The binder, an antibody Fv, covers a loop-rich surface of a 2OG-Fe(II) oxygenase. Its heavy chain lies mainly over glycine-containing loops, while its light chain reaches a neighbouring patch of arginine and lysine side chains.

Target sequence: MFNWEPGRQGTGYEKLKIWNRWRYFSQFKWDIYLLRYPTGSGIPKHRDPVPKHRHYRLNIYLRNAKAGGVPEHDGAIISNRFFTLFRPDIHEHSVSTVTVGTRYVLSIGLSKLVVE

Starting design: VH: DVQLQESGPSLVKPSQTLSLTCSVTGDSVKDFALSWIRKFPGNRLEYMGYVAFNGETAYNPSLKSRISITRDTSKNQYYLDLNSVTTEDTATYYCANVNLTYWGQGTLVTVSA VL: DIVLTQSPATLSVTPGNSVSLSCRASQSVGDEVHWYQQKSHESPRLLIKYASTLMSGIPSRFRGRGRGTRFRLSINSVETEDFGMYFCQQTEDYPLTFGGGTKLEIK

Binder residues carry H: or L: for the heavy or light chain and are numbered sequentially along each chain; target residues have no prefix. At the start, CDR-H1 follows Q9 to T11, CDR-H2 covers G40 to P44 and T97, and acidic light-chain residues pair with R63 and K66. Every structure here is predicted, and every outcome is computed from those structures, not measured.

## Step 1: H:F32R

H:F32, in CDR-H1, only grazes Q9 and G10. With arginine in its place, the modelled interface deteriorates sharply.

H:R32 just brushes G10. H:S28 and H:A33 lose their backbone hydrogen bonds to G10 and H:K30 leaves Q9, although L:T91 gains a backbone bond to G101. The phenyl ring probably supports the loop shape that lets its neighbours reach the target.

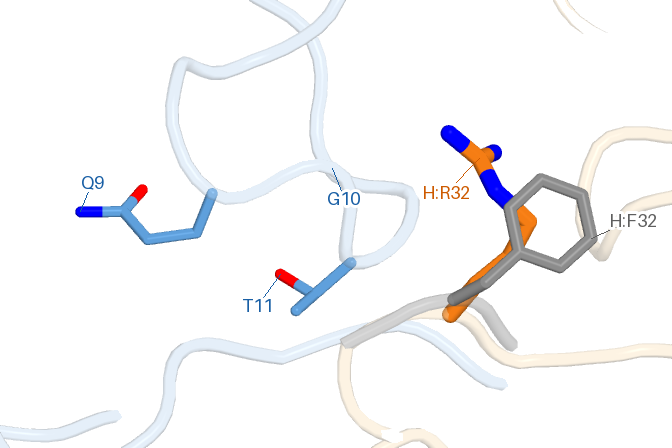
H:F32R beside Q9, G10 and T11, with the old side chain gray, the new one orange and target residues blue. In every panel, a dashed line is a polar contact in that particular model; some don't hold up in repeat predictions, and the text doesn't count them.

## Step 2: H:D31Y + L:E32D

H:D31 bonds backbone to backbone with Q9 and rests on T11; L:E32 forms a salt bridge with R63 and hydrogen-bonds to T102. The double mutant scores far below the starting design.

Its placement is too uncertain to assign contacts. A bulky tyrosine may disturb CDR-H1, or the shorter acid may lack reach, but their effects cannot be separated.

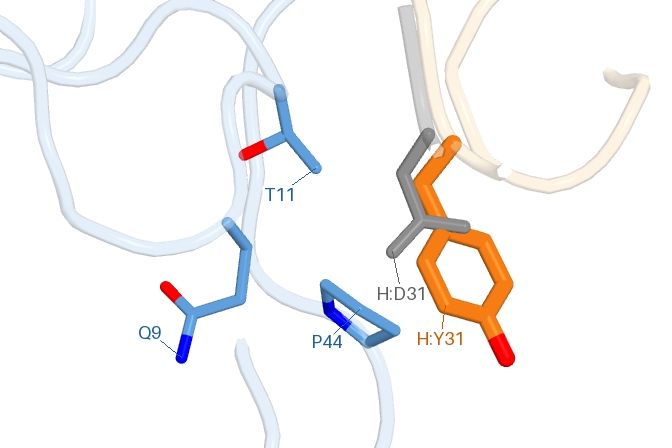
H:D31Y with target residues Q9, T11 and P44.

## Step 3: L:G30R + L:E92D

L:G30 has no lasting contact with the target, while L:E92 is salt-bridged to K66. Mutating both leaves predicted binding essentially unchanged, so the starting design stays.

L:D92 keeps the bridge and adds a backbone hydrogen bond to K66. L:R30 lies against R63, bringing positive charge near both R63 and K66, and H:S28 loses its bond to G10. Gains and costs may cancel.

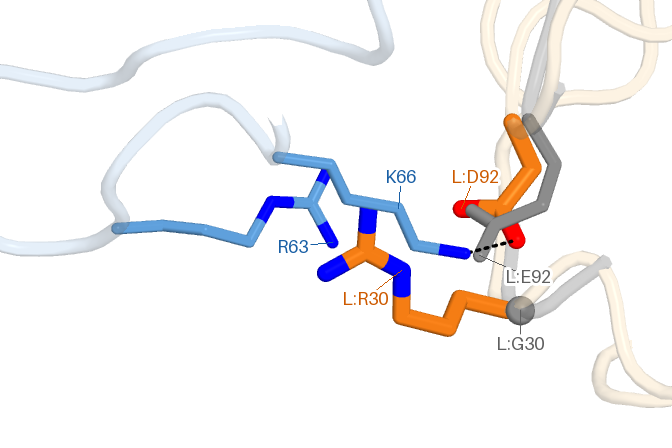
L:E92D and L:G30R near R63 and K66.

## Step 4: H:D31N + H:A33Y + H:F53Q

H:D31 and H:A33 make backbone bonds to Q9 and G10 respectively, and both touch T11. H:F53 spreads across T11, G42, I43 and P44. The variant is a much poorer predicted binder.

No reliable arrangement of the complex emerges. Crowding at the small alanine's position and loss of the phenyl ring are both plausible causes.

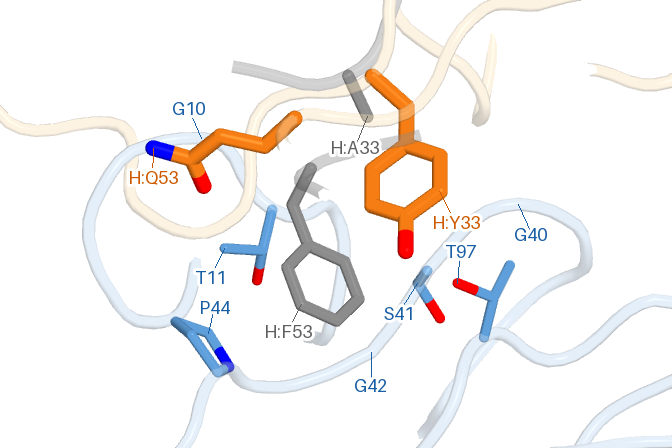
H:F53Q and H:A33Y overlaid on the earlier design's pose, near G10, T11, G42, P44 and T97.

## Step 5: H:N99H

In CDR-H3, H:N99 sits against G12 and hydrogen-bonds to its backbone and to E14. Histidine here is expected to hurt binding severely.

The model cannot place this variant with confidence. Histidine also forms hydrogen bonds, but its larger, rigid ring may not fit so close to the target's main chain.

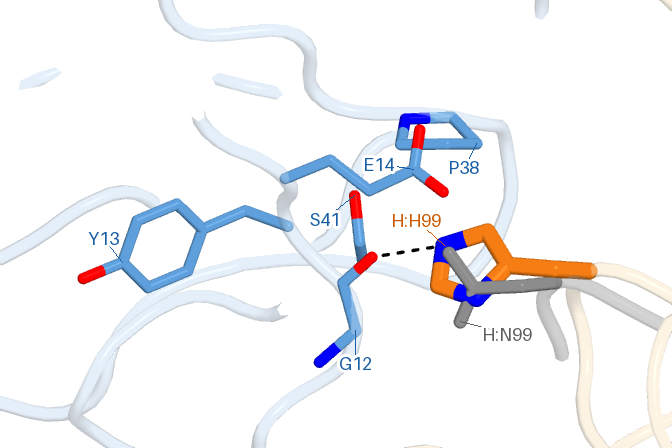
H:N99H among G12, Y13, E14, P38 and S41.

## Step 6: H:F53L

Leucine replaces the CDR-H2 ring that covers T11 and G42 to P44. The result scores well below the starting design.

H:L53 still meets T11, G42 and P44 but misses I43. H:Y50 comes off T97, and H:S28 and H:K30 lose their contacts, while L:K49 gains W4 and R36. Hydrophobicity alone seems insufficient: a flat ring probably suits this glycine and proline surface better than a branched chain.

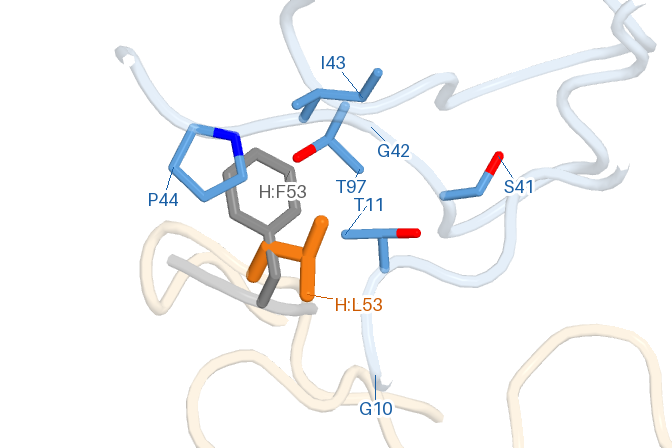
H:F53L with T11, G42, I43, P44 and T97.

## Step 7: H:S28P

H:S28 shares a main-chain hydrogen bond with G10. On mutation to proline, the modelled interface deteriorates greatly.

H:P28 makes no stable contact, H:K30 leaves Q9, and H:A33 loses its bond to G10. Proline lacks an amide hydrogen and restricts backbone angles, either of which could spoil the pairing of these loops.

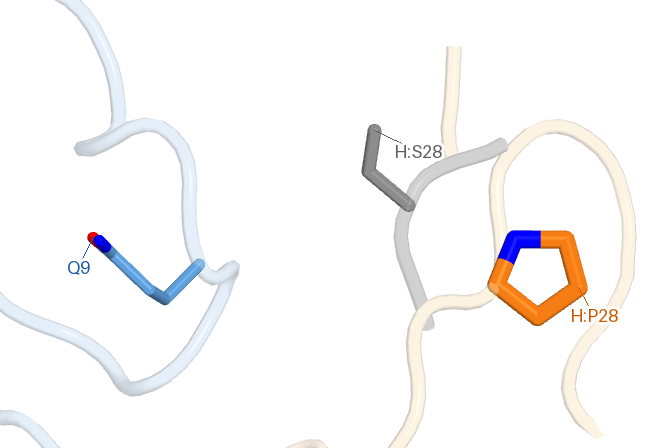
H:S28P beside Q9.

## Step 8: H:D31S

This mutation shortens the residue that touches T11 and bonds to the Q9 backbone, and removes its charge. The variant is a poorer predicted binder.

H:S31 only skims G10 and T11, and the H:S28 and H:K30 contacts disappear. Although the bond to Q9 uses the main chain, the aspartate side chain may help hold the loop in position.

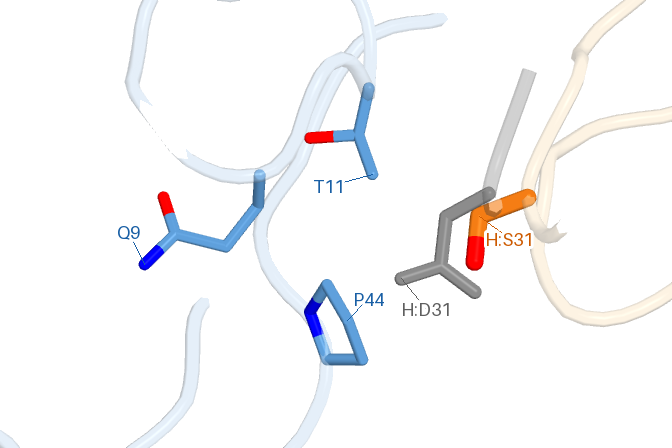
H:D31S with Q9, T11 and P44.

## Step 9: H:T101Y

H:T101, in CDR-H3, makes no persistent contact with the target. With tyrosine the modelled interface improves, and this becomes the best design so far.

H:Y101 makes no persistent contact either, so the contacts do not explain the gain. An indirect effect on loop shape or chain pairing is possible.

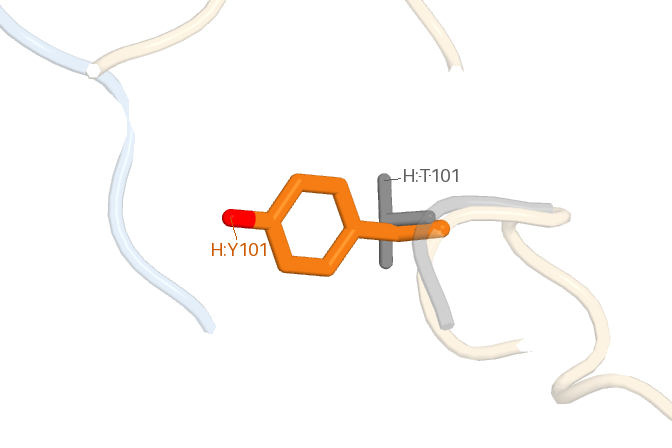
H:T101Y, with no target residue close enough to draw.

## Step 10: L:T53E

L:T53, in CDR-L2, lightly touches W4. The glutamate variant scores below the best design so far and is dropped.

L:E53 hydrogen-bonds to W4 and forms a salt bridge with R36. However, H:S28 loses its bond to G10, H:A33 its contact with T11, and H:N99 its bond to E14. The new interactions may shift the binder at the heavy chain's expense.

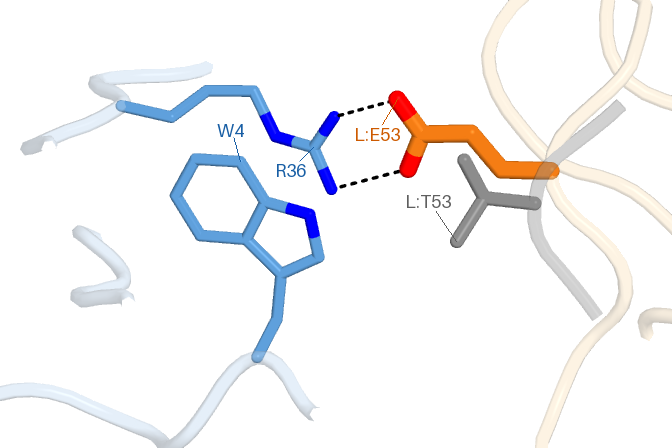
L:T53E with W4 and R36.

## Step 11: H:F32R + H:F53L + L:L96V

H:F32 grazes Q9 and G10, H:F53 covers T11 and G42 to P44, and L:L96 rests on T39. Together, the replacements are expected to hurt binding greatly.

The predicted pose is too uncertain to interpret. Both heavy-chain mutations score poorly alone and probably suffice to explain this, leaving the effect of valine unknown.

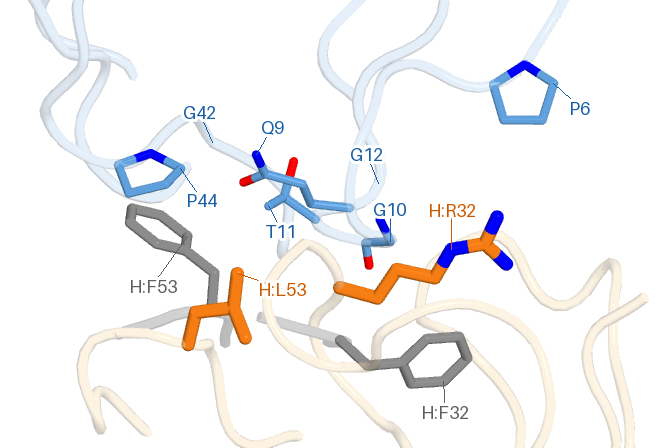
H:F53L and H:F32R overlaid on the earlier design's pose, near Q9, G10, T11, G42 and P44.

## Step 12: L:D31S + L:E32D + L:Y94G

L:D31 and L:E32 both pair with R63, and L:E32 also bonds to T102. L:Y94 brushes T39, T99 and V100. With these smaller residues, the modelled interface deteriorates.

L:S31 lets go of R63, L:D32 keeps its salt bridge but loses T102, and L:G94 scarcely reaches V100. L:Y50 also leaves T102, though H:N54 gains a hydrogen bond to T97. Reduced light-chain contact is the likely cost.

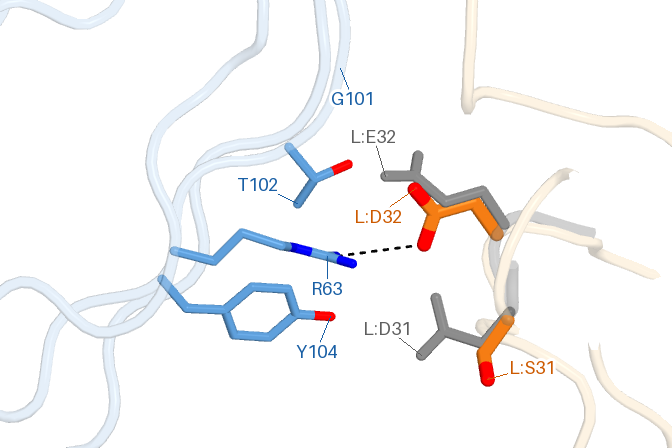
L:E32D and L:D31S with R63, G101, T102 and Y104.

## Step 13: L:G30R + L:E92D

The mutations of step 3 return, now alongside H:T101Y. Beforehand, L:G30 makes no stable contact and L:E92 pairs with K66. The variant is a better predicted binder, and both mutations are carried forward.

L:D92 again holds K66 by a salt bridge and a backbone hydrogen bond, while L:R30 sits near the like charges of R63 and K66. This time H:S28 keeps its bond and L:Y94 settles on T39, which may explain the difference. The pair's value appears to depend on its background.

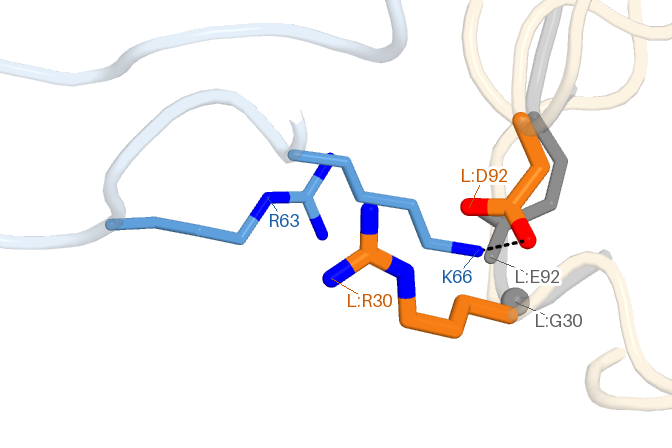
L:E92D and L:G30R beside R63 and K66.

## Step 14: H:F53W

Tryptophan enlarges the ring lying on T11, G42, I43 and P44. This design scores far below the best design so far.

H:W53 touches the same residues, but H:S28 and H:D31 lose their backbone bonds and H:K30 leaves Q9. The extra bulk probably pushes the target loop away from CDR-H1.

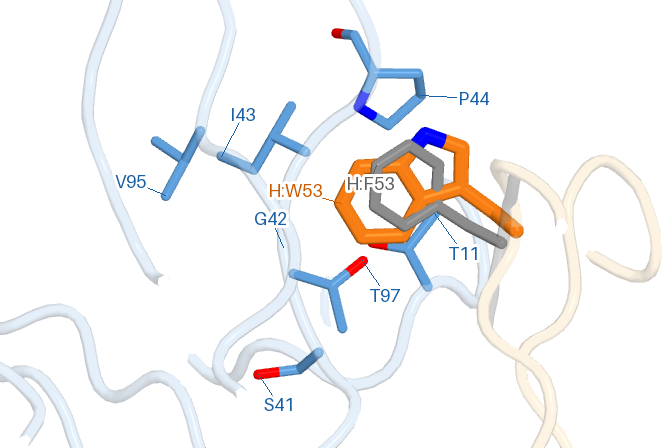
H:F53W with T11, G42, I43, P44, V95 and T97.

## Step 15: H:S28V + H:Y50M + H:F53V

H:S28 bonds to G10, H:Y50 lies against G40 and T97, and H:F53 spans T11 and G42 to P44. Predicted binding falls steeply in the triple mutant.

H:V28 has no lasting contact, H:M50 keeps only G40, and H:V53 only T11. H:K30 and H:D31 both release Q9. New light-chain contacts with V100 and G101 apparently cannot offset the lost aromatic packing and backbone pairing.

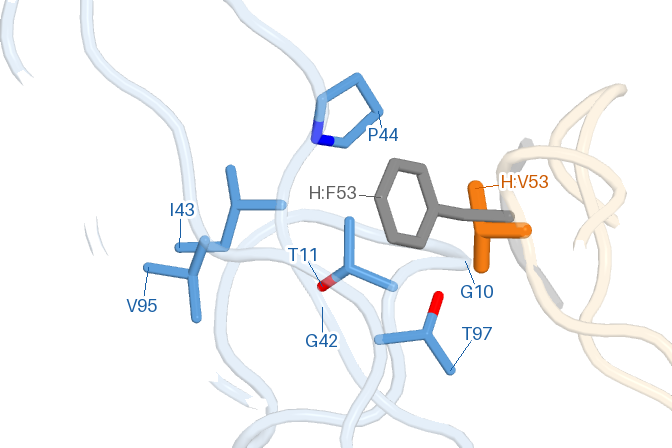
H:F53V with G10, T11, G42, I43 and P44.

## Step 16: H:A58K + L:E32D + L:Y94W

H:A58 has no stable target contact. L:E32 pairs with R63, touches G101 and bonds to T102, while L:Y94 rests on T39. The modelled interface improves, and all three mutations are kept.

H:K58 reaches T99, L:W94 covers V100 as well as T39, and L:D32 retains R63 and a hydrogen bond to T102. L:D92 adds a salt bridge to R63, L:K49 meets W4, and L:R30 is no longer close to K66. Broader packing and better charge pairing probably outweigh the lost hydrogen bonds, including H:N99 to E14 and L:Y50 to T102. No single mutation can be credited.

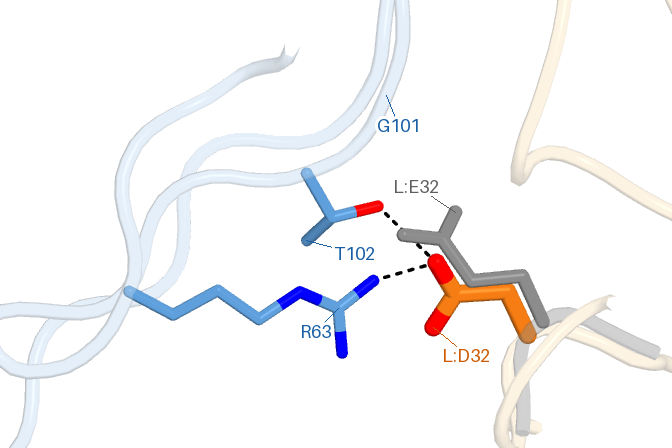
L:E32D with R63, G101 and T102.

## Step 17: L:R30E

L:R30 lies against R63 despite their shared positive charge. Reversing its charge gives a far poorer predicted binder, so arginine stays.

L:E30 does form a salt bridge with R63, but L:D92 loses its own. The H:F32 backbone bond to Q9 and the L:K49 contact with W4 also vanish. With L:D31, L:D32 and L:D92 already around R63, another acid may compete with them and repel them.

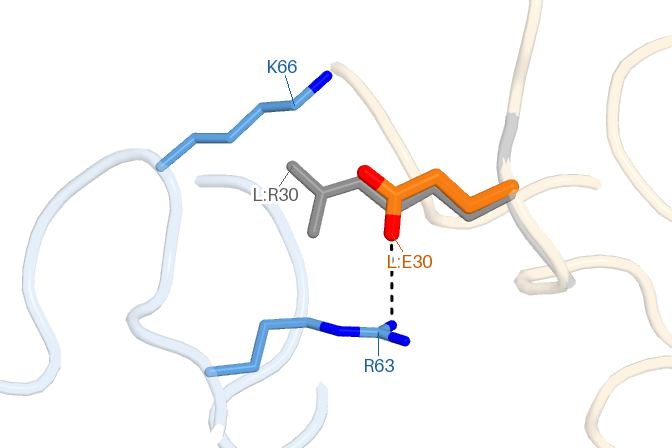
L:R30E near R63 and K66.

## What this target favors

The best design overall comes from step 16 and carries H:A58K + H:T101Y + L:G30R + L:E32D + L:E92D + L:Y94W. It scores far above the start, and its interface is predicted with confidence.

Final design: VH: DVQLQESGPSLVKPSQTLSLTCSVTGDSVKDFALSWIRKFPGNRLEYMGYVAFNGETKYNPSLKSRISITRDTSKNQYYLDLNSVTTEDTATYYCANVNLYYWGQGTLVTVSA VL: DIVLTQSPATLSVTPGNSVSLSCRASQSVRDDVHWYQQKSHESPRLLIKYASTLMSGIPSRFRGRGRGTRFRLSINSVETEDFGMYFCQQTDDWPLTFGGGTKLEIK

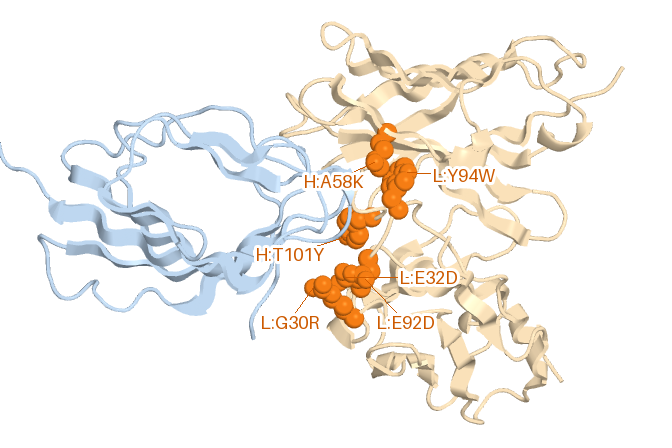
The final complex, with the target pale blue, the binder pale orange and side chains that differ from the start as orange spheres.

On the heavy chain, the predictions favor preserving the backbone pairing of CDR-H1 with Q9 and G10, keeping H:S28, H:D31, H:F32 and a small H:A33. They favor phenylalanine at H:53 over both leucine and tryptophan, and a compact asparagine at H:99 against G12. Tyrosine at H:101 is expected to help despite making no stable contact.

On the light chain, they favor acids at L:31, L:32 and L:92 facing R63 and K66, with arginine rather than another acid at L:30. A large aromatic at L:94 over T39 and V100, and lysine at H:58 against T99, are supported only as part of a combination. The predictions argue against proline at H:28, resizing H:F53, and adding salt bridges that come at the cost of existing contacts, especially those along Q9 to G12.